# Side-chain swaps in a nanobody against exodeoxyribonuclease 7 small subunit

The target is the exodeoxyribonuclease 7 small subunit from a Dehalococcoidia bacterium.

Target sequence: MQEESKTDDEFKDLTFEQALEQLEETVRAMEAGELSLQETTALFERGMRLANYCGDVLSKAELKITQIQTAYGESPEPADAEPF

Starting nanobody, numbered sequentially along the chain: QVQLVESGGGSVQAGGSLRLSCAASGNTSLIFVIGWFRQAPGKEREGVAALLPAASSSYYADSVKGRFTVSLDNAKNTVYLQMNSLKPEDTALYYCAAAVRLRGGLRLRLEDVDYWGQGTQVTVSA

Computed backbone of the complex, before any changes:
């Protein structure tokens, strides 16, 4: 039985900014046009894993912000409101 | 936060082979590209070979193409440089080098390097 990939663990020691930089470098490498289809696909998969990791970090930060707001008696706007 | 440790250098007669190893440790997920430079006495450090781990893409200096092969063992976080058909002009101090990002193309340039190993000496006698 093949192991389900939890590739986000491979980035656990990266800060958000470091992971974003790696994602940007991965995209730049694909855009350079010097790679085979197979090599480009491998980079795309890494890019997807990095993007997922970045999204996870942002979700945890959002939860932390909500907890801070609750501690001071403030409530977020309705879910579809956008802050400025 | 990344440490690179080279090994495998030594002396060999022309036509011989050596394999260099570079063990990477620490926050190795930062590494976008890893490779080898060399510096002969009185010369500037020059690129030899590099590898983009995520794409398994390898690049070689013209002077070593066909003779040297760079490879990666992900399980050990170790990059190898297999050097065949060695020539006296390959005599140099060989450095493992890694970069977080590249500034142009896919080539690892000296100015892009963020982490260096201490170097391992390769001496090729006639």
């Amino acid at each position: 039985m093949q192991e389900e990939s939890k590739t986000d663990d491979e980035f656990k020691d990266l800060t958000f900014e470091q992971a974003l930089e790696q994602l940007e470098e991965t995209v730049r490498a694909m855009e350079a046009g010097e790679l085979s289809l197979q090599e480009t696909t491998a980079l795309f998969e890494r890019g997807m894993r990095l993007a997922n990791y970045c999204g996870d970090v942002l979700s945890k930060a959002e939860l932390k912000i909500t907890q801070i707001q609750t501690a001071y008696g403030e409530s977020p706007e309705p879910a579809d409101a956008e802050p400025f | 936060q990344v440490q690179l440790v080279e090994s495998g250098g030594g002396s060999v007669q022309a036509g011989g082979s050596l394999r260099l190893s570079c063990a990477a440790s620490g926050n190795t997920s930062l590494i976008f590209v890893i490779g080898w430079f060399r510096q002969a006495p009185g010369k500037e450090r020059e690129g030899v070979a590099a590898l983009l781990p995520a794409a398994s893409s390898s690049y070689y200096a013209d002077s070593v193409k066909g003779r040297f092969t760079v490879s990666l063992d992900n399980a050990k976080n170790t990059v190898y440089l297999q050097m065949n058909s060695l020539k006296p002009e390959d005599t140099a101090l060989y450095y493992c080098a890694a970069a977080v990002r590249l500034r142009g193309g896919l080539r690892l340039r000296l100015e892009d390097v963020d982490y260096w190993g201490q170097g391992t000496q390769v001496t090729v006698s006639a």

All structures and outcomes here are computed rather than measured, so each verdict on binding is a prediction drawn from a model of the interface.

## CDR1 and CDR3

The binder's N27 rests against target D13 and hydrogen-bonds to its backbone, while the backbone of binder V100 bonds to target Q22. What does N27→Q + V100→N do?

Prediction: The variant comes out ahead of the start and becomes the working design. Q27 and N100 keep both hydrogen bonds, though Q27 no longer lies snugly against D13. These contacts do not explain the gain, and neither swap can be credited alone.

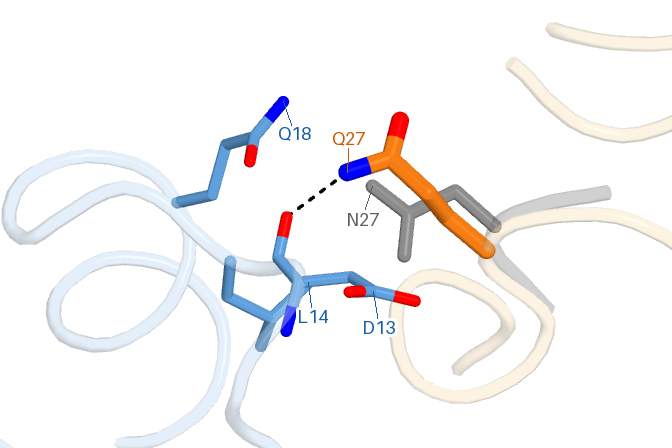
Binder N27→Q near target D13, L14 and Q18, with the old side chain gray, the new one orange and target residues blue. Each close-up shows one of several predicted models, with close polar atoms joined by dashes; the text follows the consensus of the predictions, so the two can differ.

In CDR3, binder R101 lies against E25 on a target helix. How does R101→Y fare?

Prediction: It comes out far behind the working design, so R101 stays. The model cannot place the variant reliably. Tyrosine removes a positive charge beside an acidic stretch of the target, which probably suits arginine better.

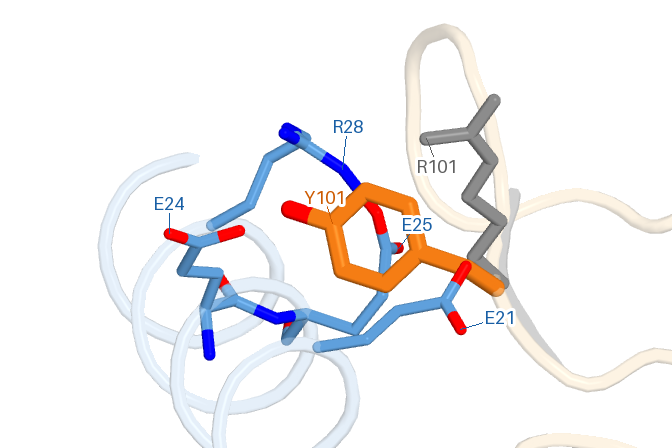
Binder R101→Y, laid onto the earlier design's pose, near target E21, E24, E25 and R28.

Binder L106, also in CDR3, touches target A29, E34 and L35, where a helix gives way to a loop. What follows from L106→K?

Prediction: Lysine comes out behind and is dropped. The variant has no dependable modelled position. Although lysine could in principle pair with E34, the nonpolar A29 and L35 may favor leucine.

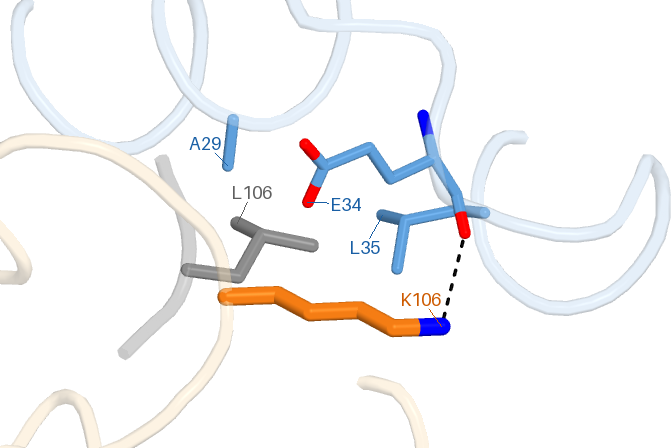
Binder L106→K beside target A29, E34 and L35.

With binder L106 still against target A29, E34 and L35, what about the opposite charge, L106→E?

Prediction: This also comes out behind, and L106 remains. Glutamate loses the contacts with A29 and L35 and sits against E34, close to its negative charge. Repulsion may contribute, but since both charges do worse, the likelier common cause is lost hydrophobic contact.

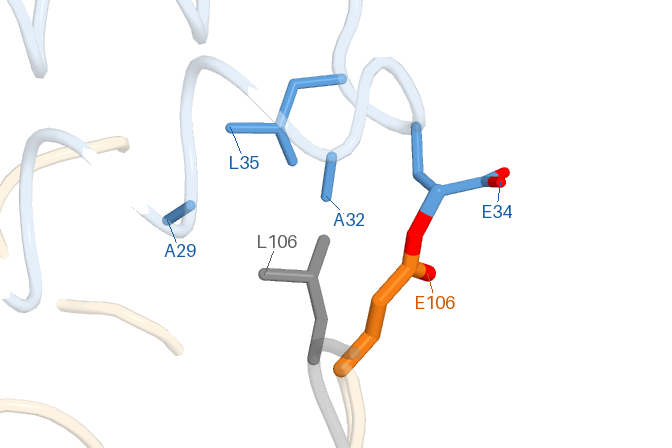
Binder L106→E with target A29, A32, E34 and L35.

## CDR2 and CDR1 along the target helices

In CDR2, binder A54 touches R46 on a target helix. Where does A54→I land?

Prediction: It comes out far behind, and alanine is retained. No trustworthy arrangement of the complex emerges. A plausible reading is that a branched side chain needs more room than this spot offers.

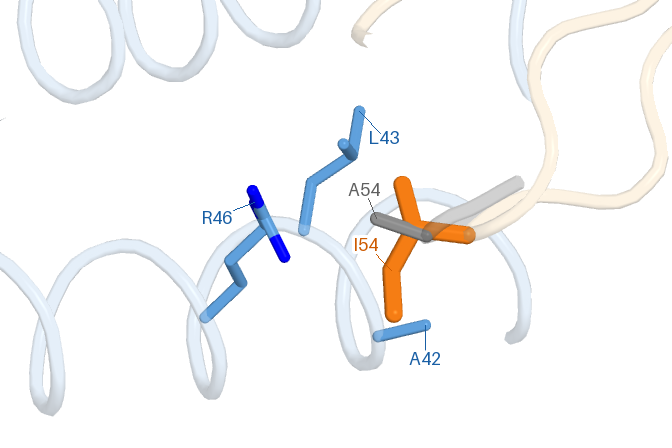
Binder A54→I near target A42, L43 and R46.

The ring of binder F32, in CDR1, lies across target E25, T26 and A29. What is the effect of F32→L?

Prediction: Leucine comes out ahead and joins the working design. The nanobody shifts, and L32 now meets target R46. Binder S29 gains a hydrogen bond to target D13, binder L52 reaches target E39, and the backbone of binder A55 bonds to target Q38. In exchange, S29 loses its bond to the target's E10 backbone, while binder A54 and A55 part from target R46 and L43, respectively. The smaller, still hydrophobic side chain may let the whole binder settle more favorably.

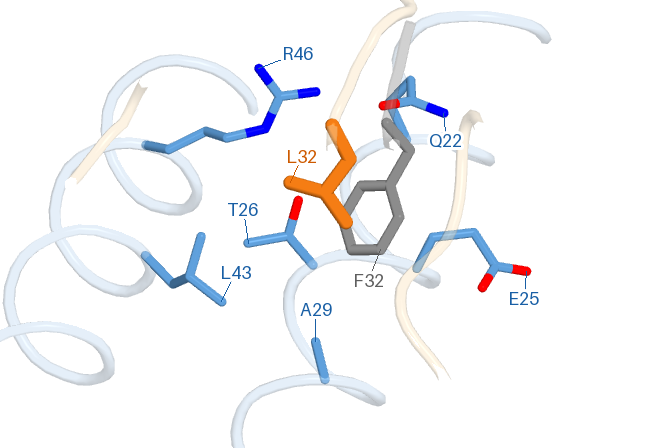
Binder F32→L among target E25, T26, A29 and R46.

## Nonpolar and charged contacts across the loops

Binder L30 in CDR1 contacts target L14 and Q22, and binder L102 in CDR3 contacts target A29 and L35. How does L30→F + L102→I compare?

Prediction: The pair comes out behind, so both leucines stay. F30 keeps the old contacts and adds target Q18 and a backbone hydrogen bond to Q22. I102 holds A29 but loses L35. That loss may outweigh the additions, although the effects of the two swaps cannot be separated.

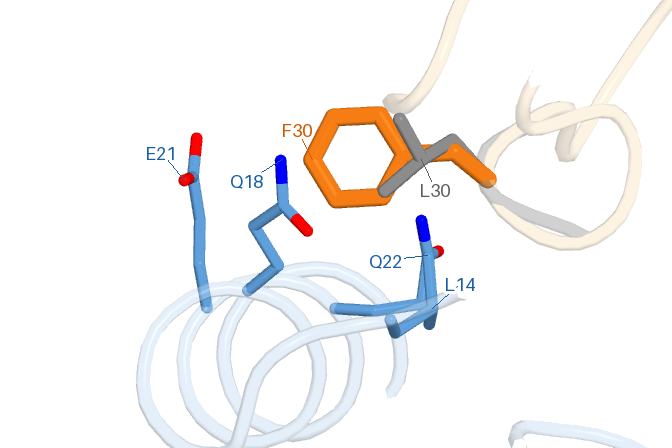
Binder L30→F near target L14, Q18, E21 and Q22.

Binder R103 in CDR3 forms a salt bridge with target E25 but also sits near the positive target R28. What happens with R103→Q?

Prediction: The variant comes out behind and is set aside. Glutamine makes no lasting contact with the target. The salt bridge is apparently worth more than relief from the neighboring like charge.

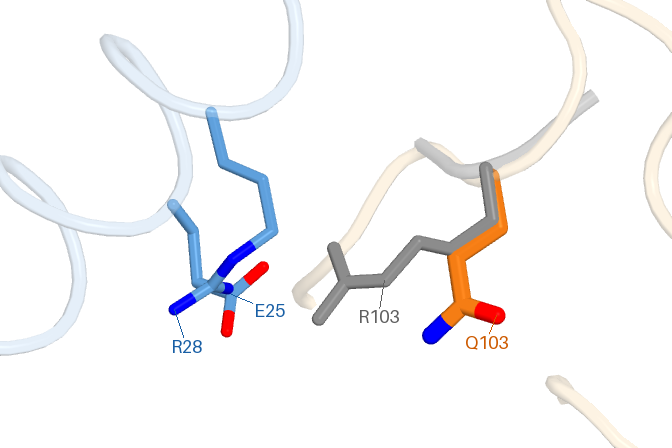
Binder R103→Q beside target E25 and R28.

Binder L32 leans on target R46. How does the design respond to L32→R?

Prediction: It comes out far behind, leaving L32 in place. The model finds no convincing way to seat the variant. Arginine would bring extra length and a positive charge toward R46, and either could disturb the fit.

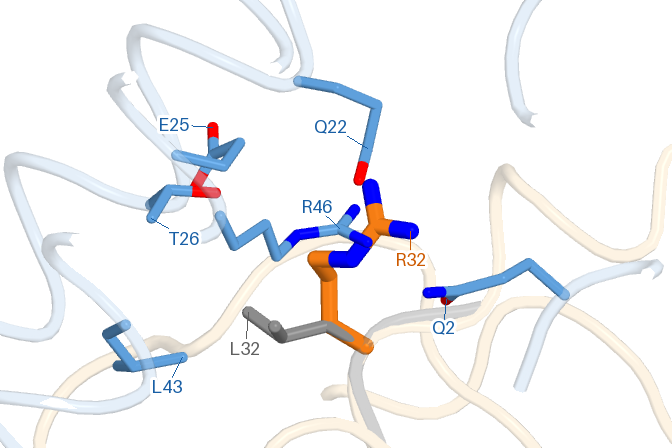
Binder L32→R, laid onto the earlier design's pose, near target E25, T26, L43 and R46.

Binder A55 in CDR2 touches target E39 and bonds through its backbone to target Q38, while binder R103 pairs with target E25 near R28. What comes of A55→Y + R103→Y?

Prediction: Together they come out far behind, and neither is kept. The variant's placement is uncertain. Tyrosine cannot form the salt bridge that R103→Q suggests is useful, and a ring at position 55 may crowd the target helix, but each swap's share is unknown.

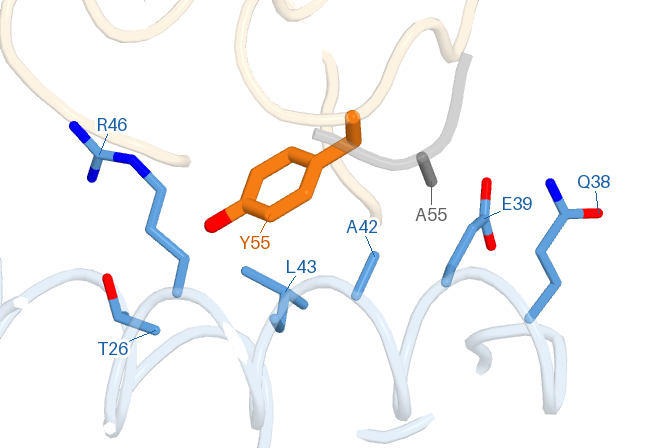
Binder A55→Y near target Q38, E39, A42 and L43.

In CDR1, binder I31 touches M1 at the target's N-terminus. What does I31→R bring?

Prediction: Arginine comes out far behind, so I31 stays. The complex cannot be modelled with confidence, and the M1 contact hardly explains so large a drop. A long, charged side chain may simply fit poorly between the binder's L30 and L32.

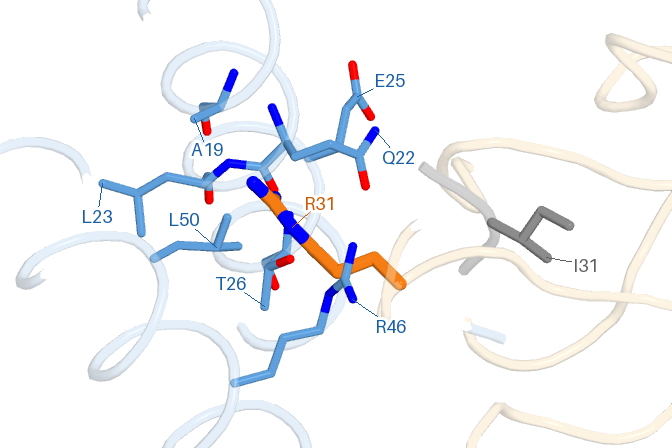
Binder I31→R, laid onto the earlier design's pose, near target Q22, L23, T26, R46 and L50.

Binder S57 in CDR2 touches and hydrogen-bonds to target E39, and binder L102 rests on target A29 and L35. Where does S57→G + L102→T stand?

Prediction: This variant comes out far behind and is discarded. Its position on the target is unresolved. Glycine lacks serine's hydroxyl, and threonine is shorter and more polar than leucine, so either swap or both could be responsible.

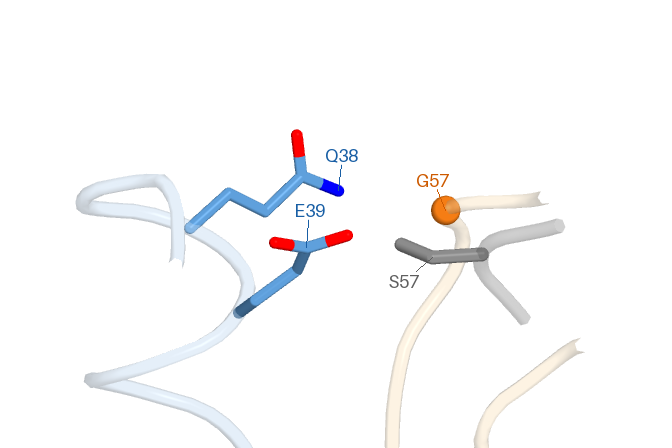
Binder S57→G beside target Q38 and E39.

## CDR1 near the target's N-terminal region

Binder G26 only grazes D13 in a target loop. How does G26→Y turn out?

Prediction: It comes out far behind, and glycine is kept. Y26 reaches target L14, binder L30 gains target F11 and a backbone bond to target R46, and binder L32 gains target L43. However, binder Q27 loses its contact with D13 and its hydrogen bonds to the D13 backbone and target Q18. The ring probably rearranges the loop at the expense of those polar contacts.

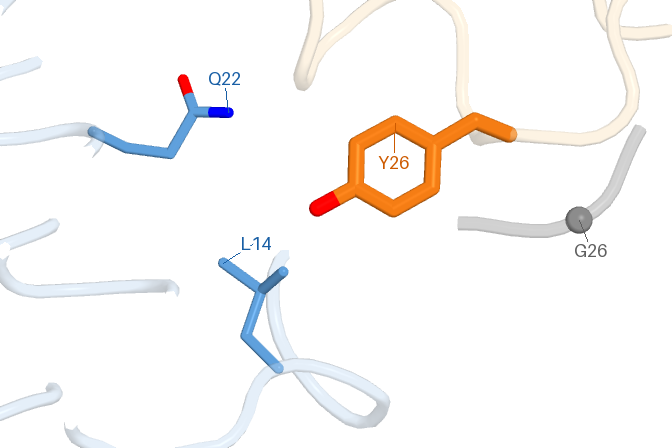
Binder G26→Y with target L14 and Q22.

Binder S29 touches target F11, hydrogen-bonds to target D13 and bonds through its backbone to target R46. What is the result of S29→G?

Prediction: Glycine comes out ahead and enters the working design. Only the backbone bond to R46 survives, so the contacts do not account for the gain. Glycine's wider range of backbone angles may ease the fit of the loop.

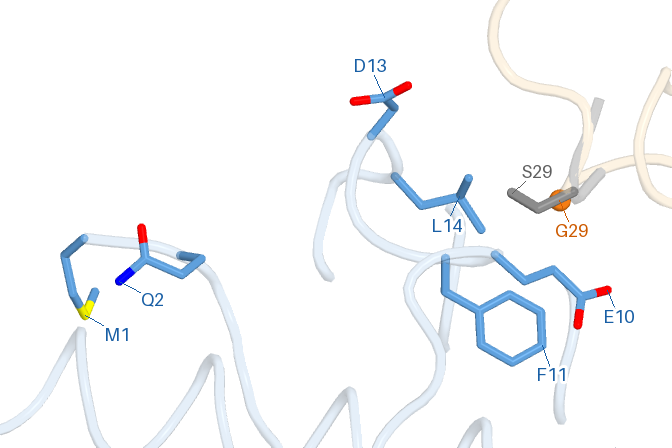
Binder S29→G near target E10, F11, D13 and L14.

## CDR2 and CDR3 against the helices

In the working design, binder A54 again touches target R46, and binder R103 bridges to target E25 near R28. How does A54→V + R103→D do?

Prediction: The combination comes out behind and is not carried forward. V54 touches target A42 as well as R46, while D103 replaces the salt bridge with a negative charge near E25. Binder L30 trades its backbone bond to target Q22 for a packing contact, binder S57 gains a hydrogen bond to target Q38, and binder L52 loses target L43. The charge reversal is a likely cause, given R103→Q, but A54→I suggests that valine could also contribute.

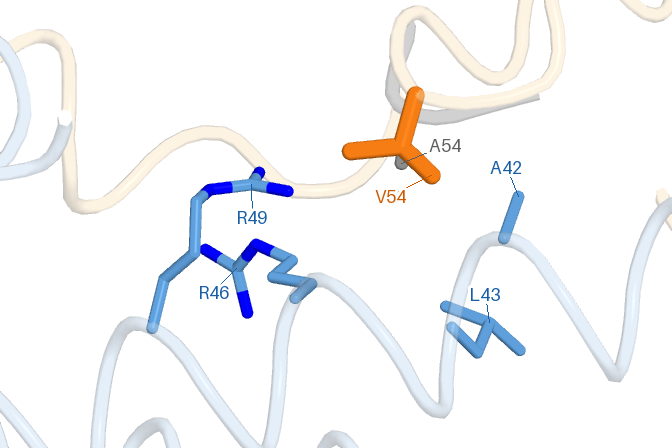
Binder A54→V near target A42, L43, R46 and R49.

Binder L102 sits against target A29 and L35. What does L102→F change?

Prediction: Phenylalanine comes out behind, so leucine remains. The ring keeps both contacts and adds target A32, but binder A55 loses its backbone bond to target Q38. Extra bulk in CDR3 may nudge CDR2 out of position.

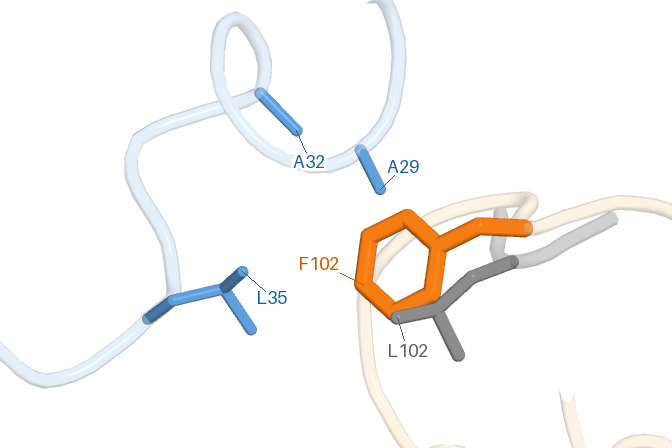
Binder L102→F beside target A29, A32 and L35.

## The whole interface

The best design carries N27→Q + S29→G + F32→L + V100→N. It comes out far ahead of the start in the prediction, with moderate confidence in its modelled interface.

Final sequence: QVQLVESGGGSVQAGGSLRLSCAASGQTGLILVIGWFRQAPGKEREGVAALLPAASSSYYADSVKGRFTVSLDNAKNTVYLQMNSLKPEDTALYYCAAANRLRGGLRLRLEDVDYWGQGTQVTVSA

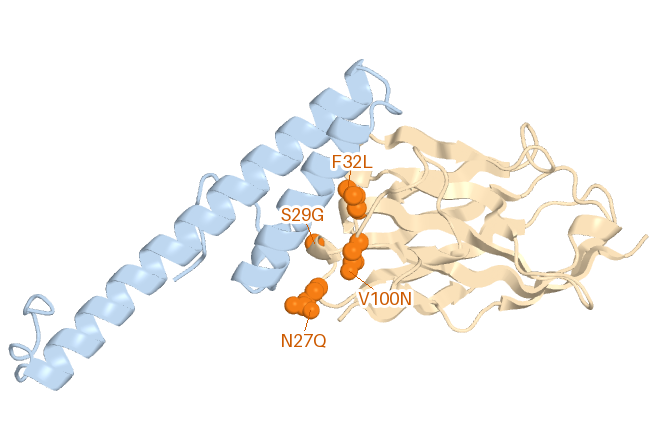
The final complex, with the target pale blue, the binder pale orange and side chains that differ from the start as orange spheres.

In the binder's CDR1, the predictions favor glycine at 26 and 29, and leucine over phenylalanine or arginine at 32, against target R46. The favored loop also has polar Q27 bonding to target D13 and Q18, nonpolar L30 against target L14 and Q18, and isoleucine at 31. The backbones of binder L30 and N100 both bond to target Q22, though the benefit of Q27 and N100 is seen only as a pair.

In CDR2, they favor small side chains along the target helix from Q38 to R46: alanine at 54 and, on evidence from paired swaps only, alanine at 55 and a serine at 57 that bonds to target E39. In CDR3, they favor arginines at 101 and 103 beside target E25, and leucines at 102 and 106 around target L35.

The predictions argue against bulk at binder positions 26 and 54, arginine at 31 or 32, either charge at 106, phenylalanine at 102, and loss of the positive charge at 101 or 103. A larger side chain that adds a local contact can still come out behind, so judge each swap by what happens across the whole interface.